# Minibinder substitutions against a DUF1566 domain-containing protein

The target was a DUF1566 domain-containing protein from Pseudomonadota, possibly a single domain of a longer chain.

Target sequence: MQIGEIRETLIVARRHWNDTGVDMVAGGSYHIVNTGSWWDLFIRTDADGYDSVLSQRLFETQRRVPQAKWFAAIGTIGENDTTAFVIGRELRWSASESGRLFAYANDVYGFYFNNFGRITMRIERIR

Starting binder, 64 residues in three helices: SNLIKLAKEFVRVVLEINEKDLSEDEIEKIMERLKKKFKEEVGEEGVSEFFKLFKRQYKSKLEQ

Structure prediction before any mutation:
Amino acid sequence: MQIGEIRETLIVARRHWNDTGVDMVAGGSYHIVNTGSWWDLFIRTDADGYDSVLSQRLFETQRRVPQAKWFAAIGTIGENDTTAFVIGRELRWSASESGRLFAYANDVYGFYFNNFGRITMRIERIR
Amino acid sequence: SNLIKLAKEFVRVVLEINEKDLSEDEIEKIMERLKKKFKEEVGEEGVSEFFKLFKRQYKSKLEQ
Repeated sequence: MQIGEIRETLIVARRHWNDTGVDMVAGGSYHIVNTGSWWDLFIRTDADGYDSVLSQRLFETQRRVPQAKWFAAIGTIGENDTTAFVIGRELRWSASESGRLFAYANDVYGFYFNNFGRITMRIERIR
Repeated sequence: SNLIKLAKEFVRVVLEINEKDLSEDEIEKIMERLKKKFKEEVGEEGVSEFFKLFKRQYKSKLEQ
């Protein structure tokens, strides 16, 4: 991705990995904005996600990013959860390594079948 | 038994939403009904069992 370039892509709630088509460059700085809302079954939320209600606390340790809210928009470099970082609705972020940006809704791997909708991710390379 | 019947209903609804091009308003109304049924029929102790059955029923339906 070239400096000053802007890309938009859809992040689909039901996909375990959304390929953004954006190649991050180590040392690059990015401004990422997620707009819209998506559904965790009967719960609608924006990309910041939401806090557990009583019954959901039983599954918090099984989330792909256990420390992040349900349905927080998550980014990774490659299809590798060890690189996960929280994007939420907006993030200014510097890449420490080069690679393809993937994204997903923070959920338990086995529960993606009941996720609906998509959000729009806008990625701008600043530096 | 009651959990299985509810789980099958949830699977039917999920498949319907995926197959039809429903508006956000239509989806929201459907989801409000599912949430109400869930609260009425699934006690806190039954949540884990319900989602296990829901996942199993969904997986079974896709294999048909």

The site centred on target loops carrying the hydrophobic Leu41, Phe42, Phe113 and Phe116, with Arg14, Arg44 and a helix containing Ser55 also involved. All structures and effects here came from a prediction model, and real binding may differ.

Each mutant was made from, and compared with, the reference: the best design up to that point, initially the starting binder. All substitutions were in the binder.

## p.Phe51Tyr and p.Tyr58Glu

In binder helix 3, Phe51 rested against target Leu41, and Tyr58 against target Phe113. The mutant was predicted to bind more weakly and had no reliable pose. Adding a hydroxyl and a charge beside hydrophobic partners may have been costly, though either could have been responsible.

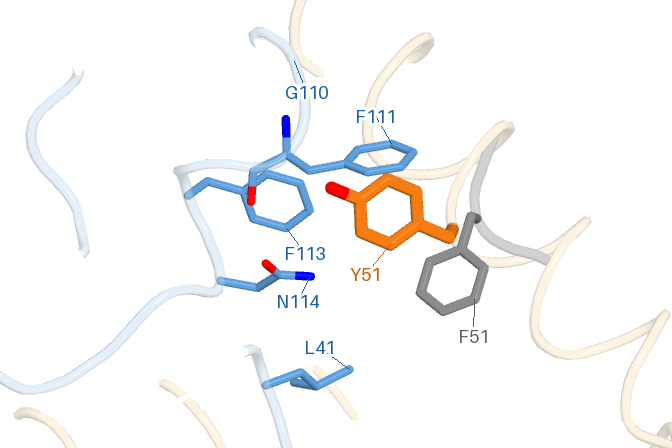
p.Phe51Tyr overlaid on the reference pose near target Leu41, Phe111 and Phe113, with the old side chain gray, the new one orange and target residues blue. Here and below, any dashes link polar atoms that lie close in one sampled model; the description keeps to bonds found in a majority of the models.

## p.Glu28Asp and p.Lys35Glu

In helix 2, Glu28 only grazed target Trp39 and Arg44, while Lys35 lay against target Phe42. The predicted effect was negative, and the mutant's placement was uncertain. Lysine's long hydrocarbon stem can cover an aromatic ring, which the shorter, acidic glutamate may have done less well.

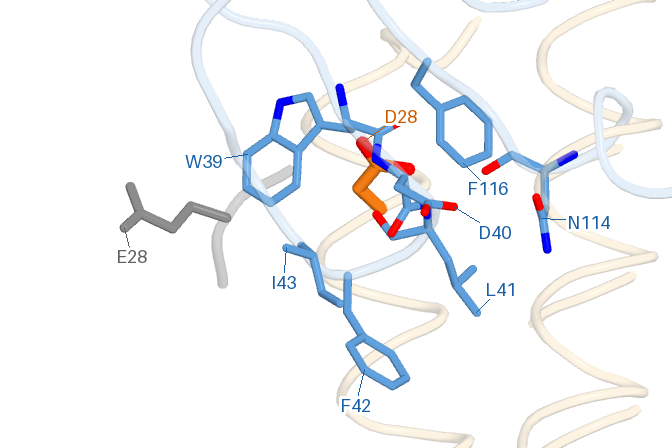
p.Glu28Asp overlaid on the reference pose, with target Trp39, Leu41 and Phe42.

## p.Leu15Ile, p.Gly46Thr and p.Lys59Tyr

Leu15 in helix 1, and Gly46 and Lys59 in helix 3, had no lasting contact with the target. This mutant was predicted to bind far more weakly, with no trustworthy pose. Interface contacts did not explain the loss; the β-branched isoleucine and threonine might have disturbed the binder's own helices.

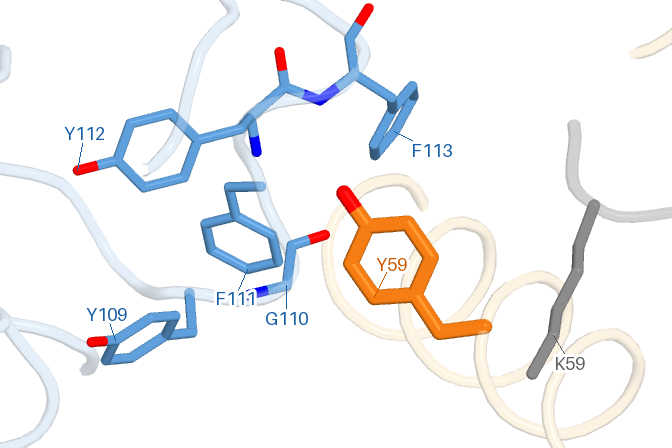
p.Lys59Tyr overlaid on the reference pose, beside target Tyr109 through Phe113.

## p.Glu28Asp and p.Tyr58Glu

This pairing shortened Glu28, at the fringe of target Trp39 and Arg44, and replaced the Tyr58 ring that met target Phe113. Weaker binding was predicted, and no clear pose emerged. Both mutants carrying Glu58 had now lost ground, suggesting that an acid suited that aromatic neighbour poorly, although it was never tested alone.

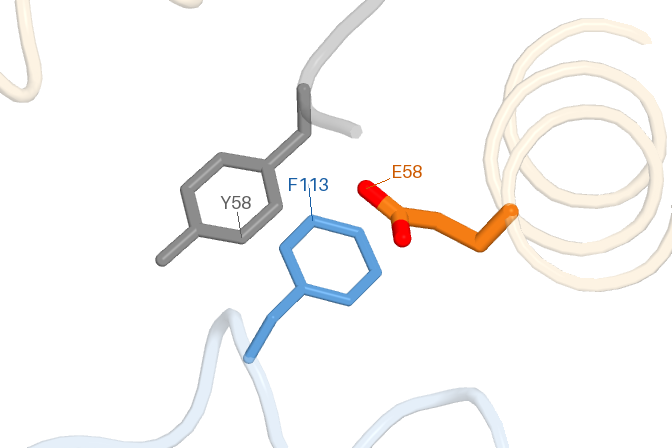
p.Tyr58Glu overlaid on the reference pose, next to target Phe113.

## p.Met31Asn and p.Lys55Gln

Met31 reached from helix 2 to target Leu41, Phe42 and Phe116, and Lys55 in helix 3 lay along target Gly110 and Phe113. The pair had a negative predicted effect and left the pose in doubt. A short, polar asparagine was probably a poor filler for the hydrophobic space around position 31.

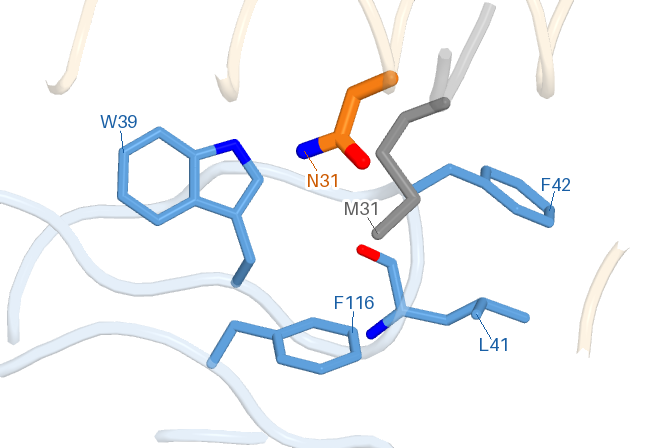
p.Met31Asn among target Trp39, Leu41, Phe42 and Phe116.

## p.Lys55Gln

Here only Lys55, the neighbour of target Gly110 and Phe113, was replaced. The mutant was predicted to bind more weakly, again without a dependable pose. Glutamine lacks lysine's reach and charge, and either may have mattered beside the target's aromatic rings. The previous loss therefore could not be pinned on Asn31.

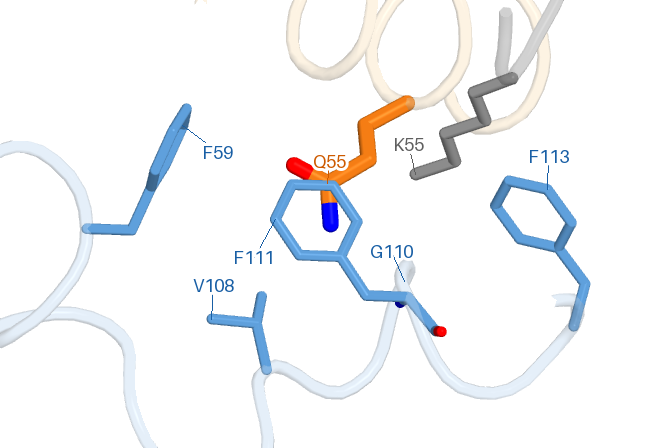
p.Lys55Gln overlaid on the reference pose, near target Gly110, Phe111 and Phe113.

## p.Glu24Asp, p.Glu28Gly and p.Phe54Trp

Glu24 in helix 2 formed a salt bridge with target Arg44, and Glu28 brushed target Trp39 and Arg44. Phe54 in helix 3 sat against target Leu41, Phe113 and Asn114. The predicted effect was negative, with the binding position unresolved. Aspartate's shorter reach, glycine's tendency to loosen helices and tryptophan's bulk were all plausible causes.

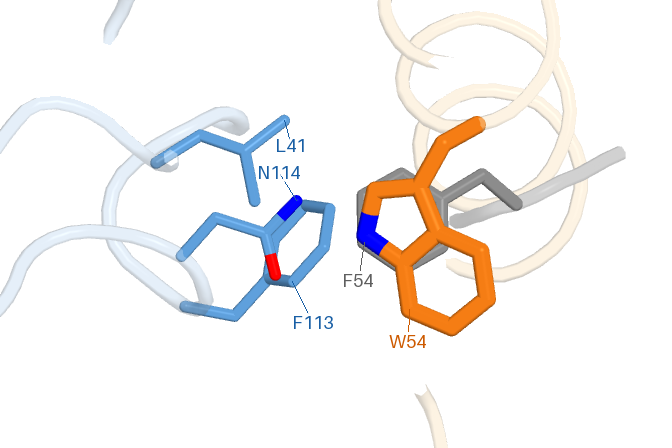
p.Phe54Trp with target Leu41, Phe113 and Asn114.

## p.Phe10Tyr, p.Val47Ala and p.Phe51Met

Phe10 in helix 1 touched target Leu41 and Phe42; in helix 3, Val47 touched target Ser55 and Phe51 touched target Leu41. Much weaker binding was predicted, and the mutant could not be placed with confidence. Altering both rings around target Leu41 while shrinking Val47 may have disrupted the packing there.

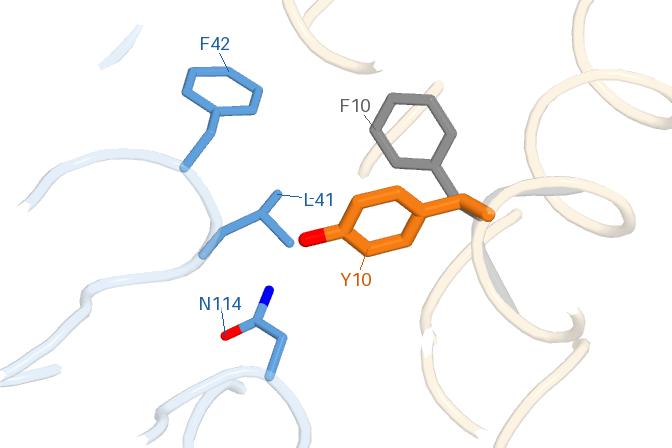
p.Phe10Tyr overlaid on the reference pose, with target Leu41, Phe42 and Asn114.

## p.Glu28Ala, p.Met31Leu and p.Phe54Leu

These substitutions replaced Glu28, marginal to target Trp39 and Arg44; Met31, on target Leu41, Phe42 and Phe116; and Phe54, on target Leu41, Phe113 and Asn114. Predicted binding was essentially unchanged, and the reference stayed.

Leu31 kept methionine's partners and added target Trp39, which Ala28 only skimmed. Leu54 retained just target Phe113. Leucine seemed an adequate hydrophobic substitute at position 31, and gains there may have offset losses at 54.

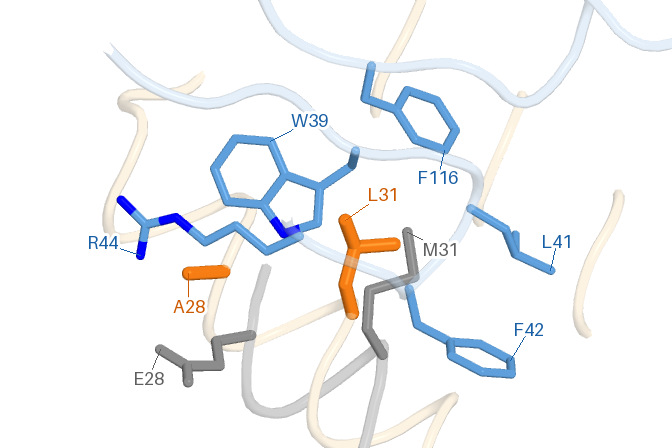
p.Met31Leu and p.Glu28Ala with target Trp39, Leu41, Phe42, Arg44 and Phe116.

## p.Glu28Asp, p.Glu44Lys and p.Tyr58Ala

Glu28 was barely in reach of target Trp39 and Arg44. In helix 3, Glu44 leaned on target Leu54, and Tyr58 on target Phe113. The mutant was predicted to bind more tightly and became the reference, carrying all three substitutions forward.

Asp28 formed a salt bridge with target Arg44 and a hydrogen bond with target Trp39, packing against both. Lys44 and Ala58 made no persistent contact. Binder Glu32 gained target Trp39, while binder Phe10 and Met31 lost target Leu41. Since Asp28 had appeared in two weaker mutants, its value probably depended on its companions, which may have let the binder shift toward target Trp39.

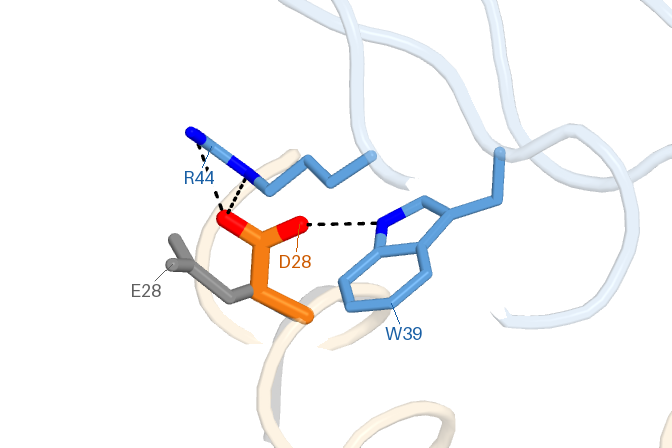
p.Glu28Asp with target Trp39 and Arg44, the earlier binder overlaid on the mutant's pose.

## p.Phe38Trp and p.Leu62Trp

Phe38 in helix 2 contacted target Phe42, whereas Leu62, near the end of helix 3, scarcely reached target Arg14. The predicted effect was strongly negative, with no credible pose. Either tryptophan may have been too large for the space available.

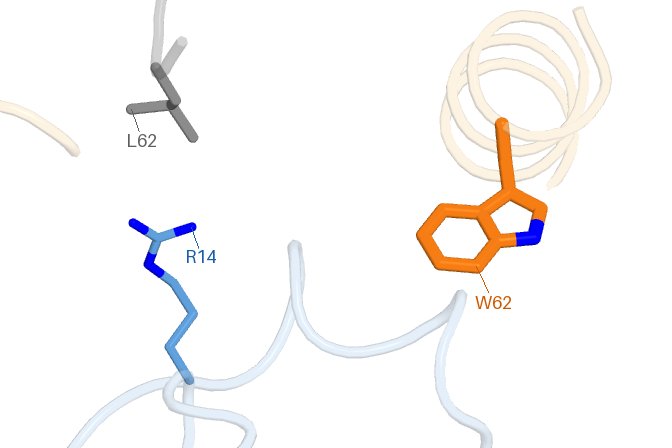
p.Leu62Trp overlaid on the reference pose, near target Arg14.

## p.Leu22Arg and p.Met31Val

Leu22, in the loop before helix 2, made a backbone hydrogen bond to target Arg118, and Met31 now lay on target Trp39 and Phe116. This mutant was predicted to bind much more weakly, and its pose was uncertain. Arg22 could have repelled target Arg118. Valine, shorter than methionine or leucine, might also have fallen short of the target's rings.

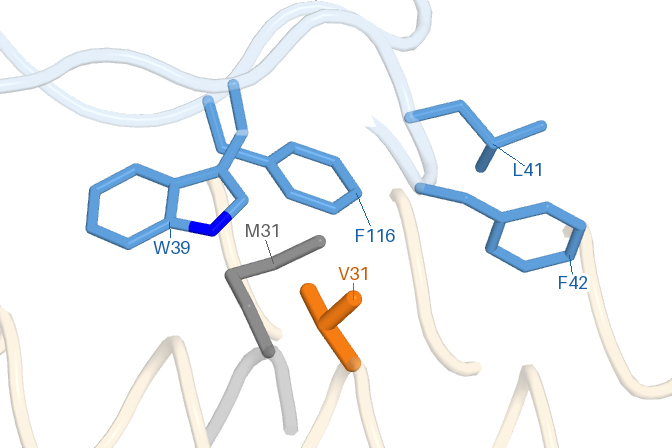
p.Met31Val among target Trp39, Leu41, Phe42 and Phe116.

## p.Leu34Phe and p.Leu62Ile

Both leucines had only glancing contacts, Leu34 in helix 2 with target Phe42 and Leu62 with target Arg14. A large drop in binding was predicted, without a settled pose. Such light contacts offered little explanation, although phenylalanine might have crowded the binder's own core.

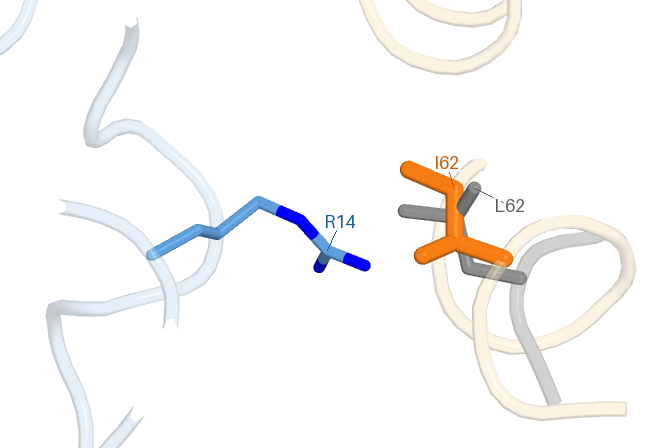
p.Leu62Ile overlaid on the reference pose, near target Arg14.

## p.Val13Ile and p.Val14Ile

In helix 1, Val13 made no regular target contact, while Val14 nestled against target Arg14 and Phe116. The predicted effect was sharply negative, and the placement was unreliable. Each substitution added only one carbon, so the fit at position 14, or within the binder at 13, may already have been snug.

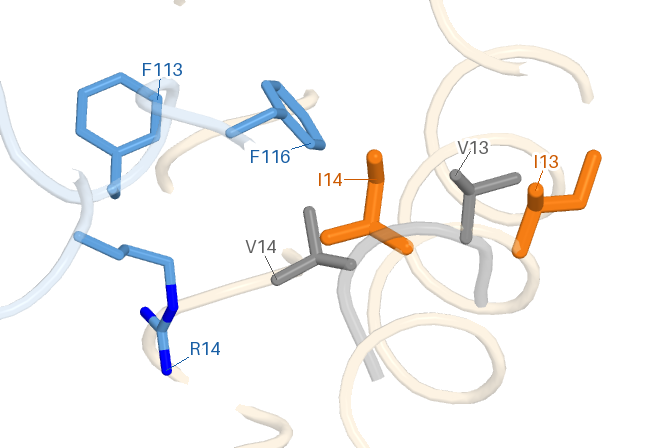
p.Val14Ile and p.Val13Ile overlaid on the reference pose, with target Arg14, Phe113 and Phe116.

## p.Glu24Tyr

Glu24 held a salt bridge with target Arg44 and a hydrogen bond to the backbone of target Ser37. With tyrosine there, the binder was predicted to bind more tightly, and this mutant became the reference.

Tyr24 gave up those polar contacts and settled against target Gly117 and Arg118. Binder Val14 gained target Phe113, and binder Met31 regained target Leu41. A flat ring can lie over a glycine and an arginine's stem, and this coverage apparently outweighed the lost salt bridge, perhaps because binder Asp28 could also pair with target Arg44.

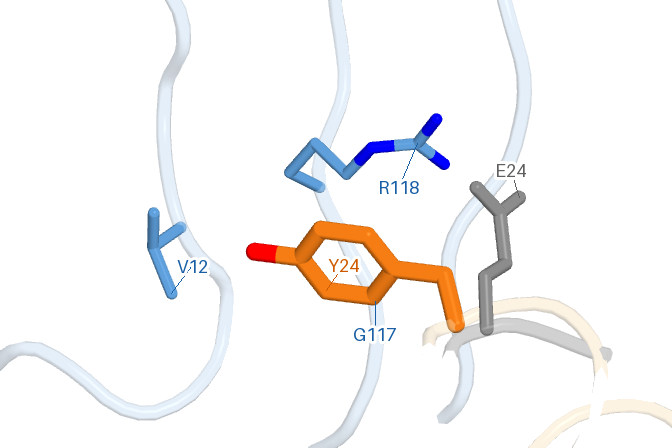
p.Glu24Tyr with target Val12, Gly117 and Arg118, the earlier binder overlaid on the mutant's pose.

## p.Asn18Arg and p.Val47Tyr

Asn18 in helix 1 was hydrogen-bonded to target Arg14, and Val47 by now hardly touched target Val53. The predicted effect was positive, and both substitutions passed into the reference.

Arg18 stretched across target Arg14, Phe113 and Phe116, while Tyr47 merely brushed target Ser55. Binder Tyr24 gained hydrogen bonds to the backbone of target Ser37 and Arg118, plus packing on target Trp39. Binder Asp28 lost its hydrogen bond to that tryptophan, binder Glu32 left it, and binder Leu34 left target Phe42. Arginine's packing on aromatic rings may have compensated for the like charge of target Arg14, but its contribution was not isolated.

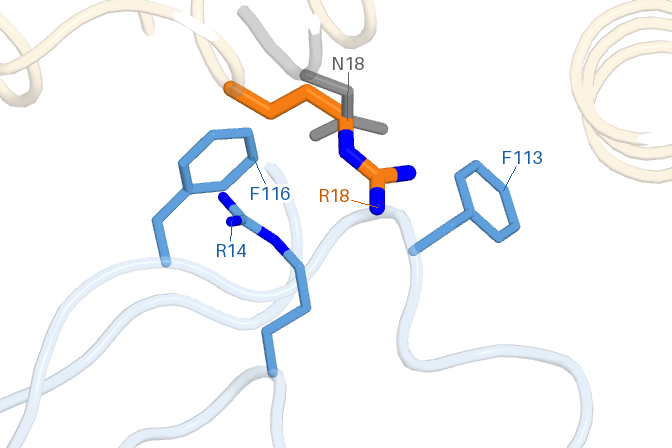
p.Asn18Arg with target Arg14, Phe113 and Phe116.

## p.Phe54Leu, p.Lys55Gln and p.Ala58Tyr

Along helix 3, Phe54 touched target Leu41, Phe113 and Asn114, Lys55 touched target Phe111, and Ala58 now met target Phe113. The mutant was predicted to bind far more weakly.

Leu54 lost target Phe113 and only grazed target Leu41 and Asn114; Gln55 and Tyr58 kept their predecessors' partners. Binder Tyr47, Ser48 and Phe51 gained contacts with target Gln56, Ser55 and Phe111 respectively, but binder Arg18 lost target Phe116, Asp28 lost target Trp39, and Leu62 lost target Phe113. The binder seemed to have tilted away from these rings. Leu54 had been tolerated in another combination and Gln55 had been unfavorable alone, so the smaller side chain at 54 could not take all the blame.

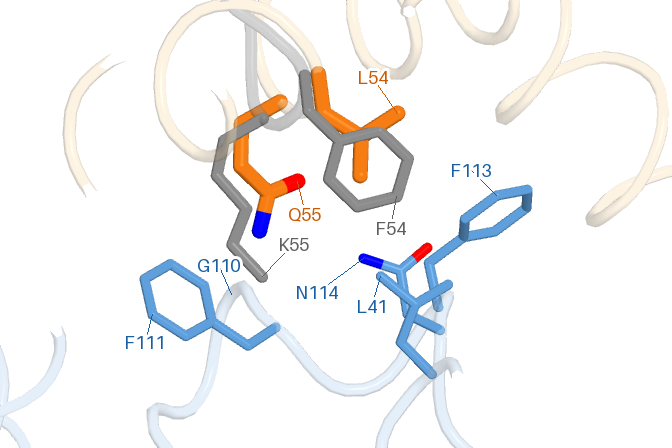
p.Phe54Leu and p.Lys55Gln with target Leu41, Phe111, Phe113 and Asn114.

## p.Tyr24Asp and p.Ser48Ala

Tyr24 lay against target Trp39, Arg44 and Gly117 and hydrogen-bonded to the backbone of target Ser37 and Arg118. Ser48 in helix 3 lightly touched target Ser55 and Leu58. The predicted effect was negative, so the reference was kept.

Asp24 made only a salt bridge with target Arg118, and Ala48 still grazed target Ser55. Binder Asp28 and Glu32 regained contacts with target Trp39 as binder Ile27 lost it, and binder Arg18 traded packing on target Arg14 for a backbone hydrogen bond. As with Glu24, a charge pair seemed worth less than tyrosine's broad coverage.

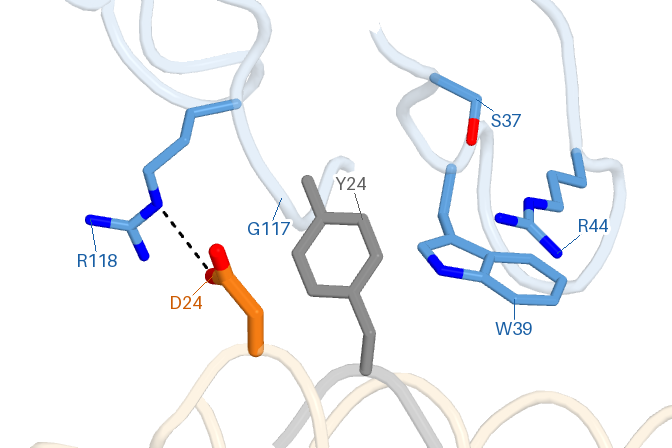
p.Tyr24Asp with target Ser37, Trp39, Arg44, Gly117 and Arg118.

## The resulting design

The best design carried p.Asn18Arg, p.Glu24Tyr, p.Glu28Asp, p.Glu44Lys, p.Val47Tyr and p.Tyr58Ala. It was predicted to bind far more tightly than the starting binder, with a confidently modelled interface.

Final sequence: SNLIKLAKEFVRVVLEIREKDLSYDEIDKIMERLKKKFKEEVGKEGYSEFFKLFKRQAKSKLEQ

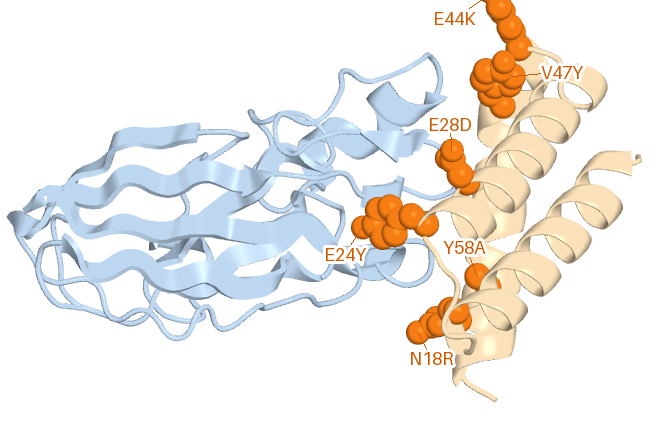
The final complex, with the target pale blue, the binder pale orange and side chains that differ from the start as orange spheres.

## What the predictions favored against this target

The predictions favored close-fitting cover of the target's hydrophobic loops. A long nonpolar residue at binder position 31, methionine or possibly leucine, spanned target Trp39, Leu41, Phe42 and Phe116. Binder Phe10, Lys35 and Phe38 covered target Phe42, Val14 and Ile17 met target Phe116, and Ile27 met target Trp39. Binder Phe54, Ala58 and Leu62 gathered around target Phe113, with Lys55 on target Phe111.

Near the target's arginines, the favored binder residues were tyrosine at 24, aspartate at 28 opposite target Arg44, and arginine at 18, whose packing reached target Phe113 and Phe116. Only Tyr24 showed its predicted benefit alone, and Lys44 and Tyr47 had no clear interface role.

Glutamine at 55 was disfavored on its own. Evidence from combinations also argued against acids at 24, 35 or 58, short side chains at 31, and added bulk at 14, 38, 54 or 62.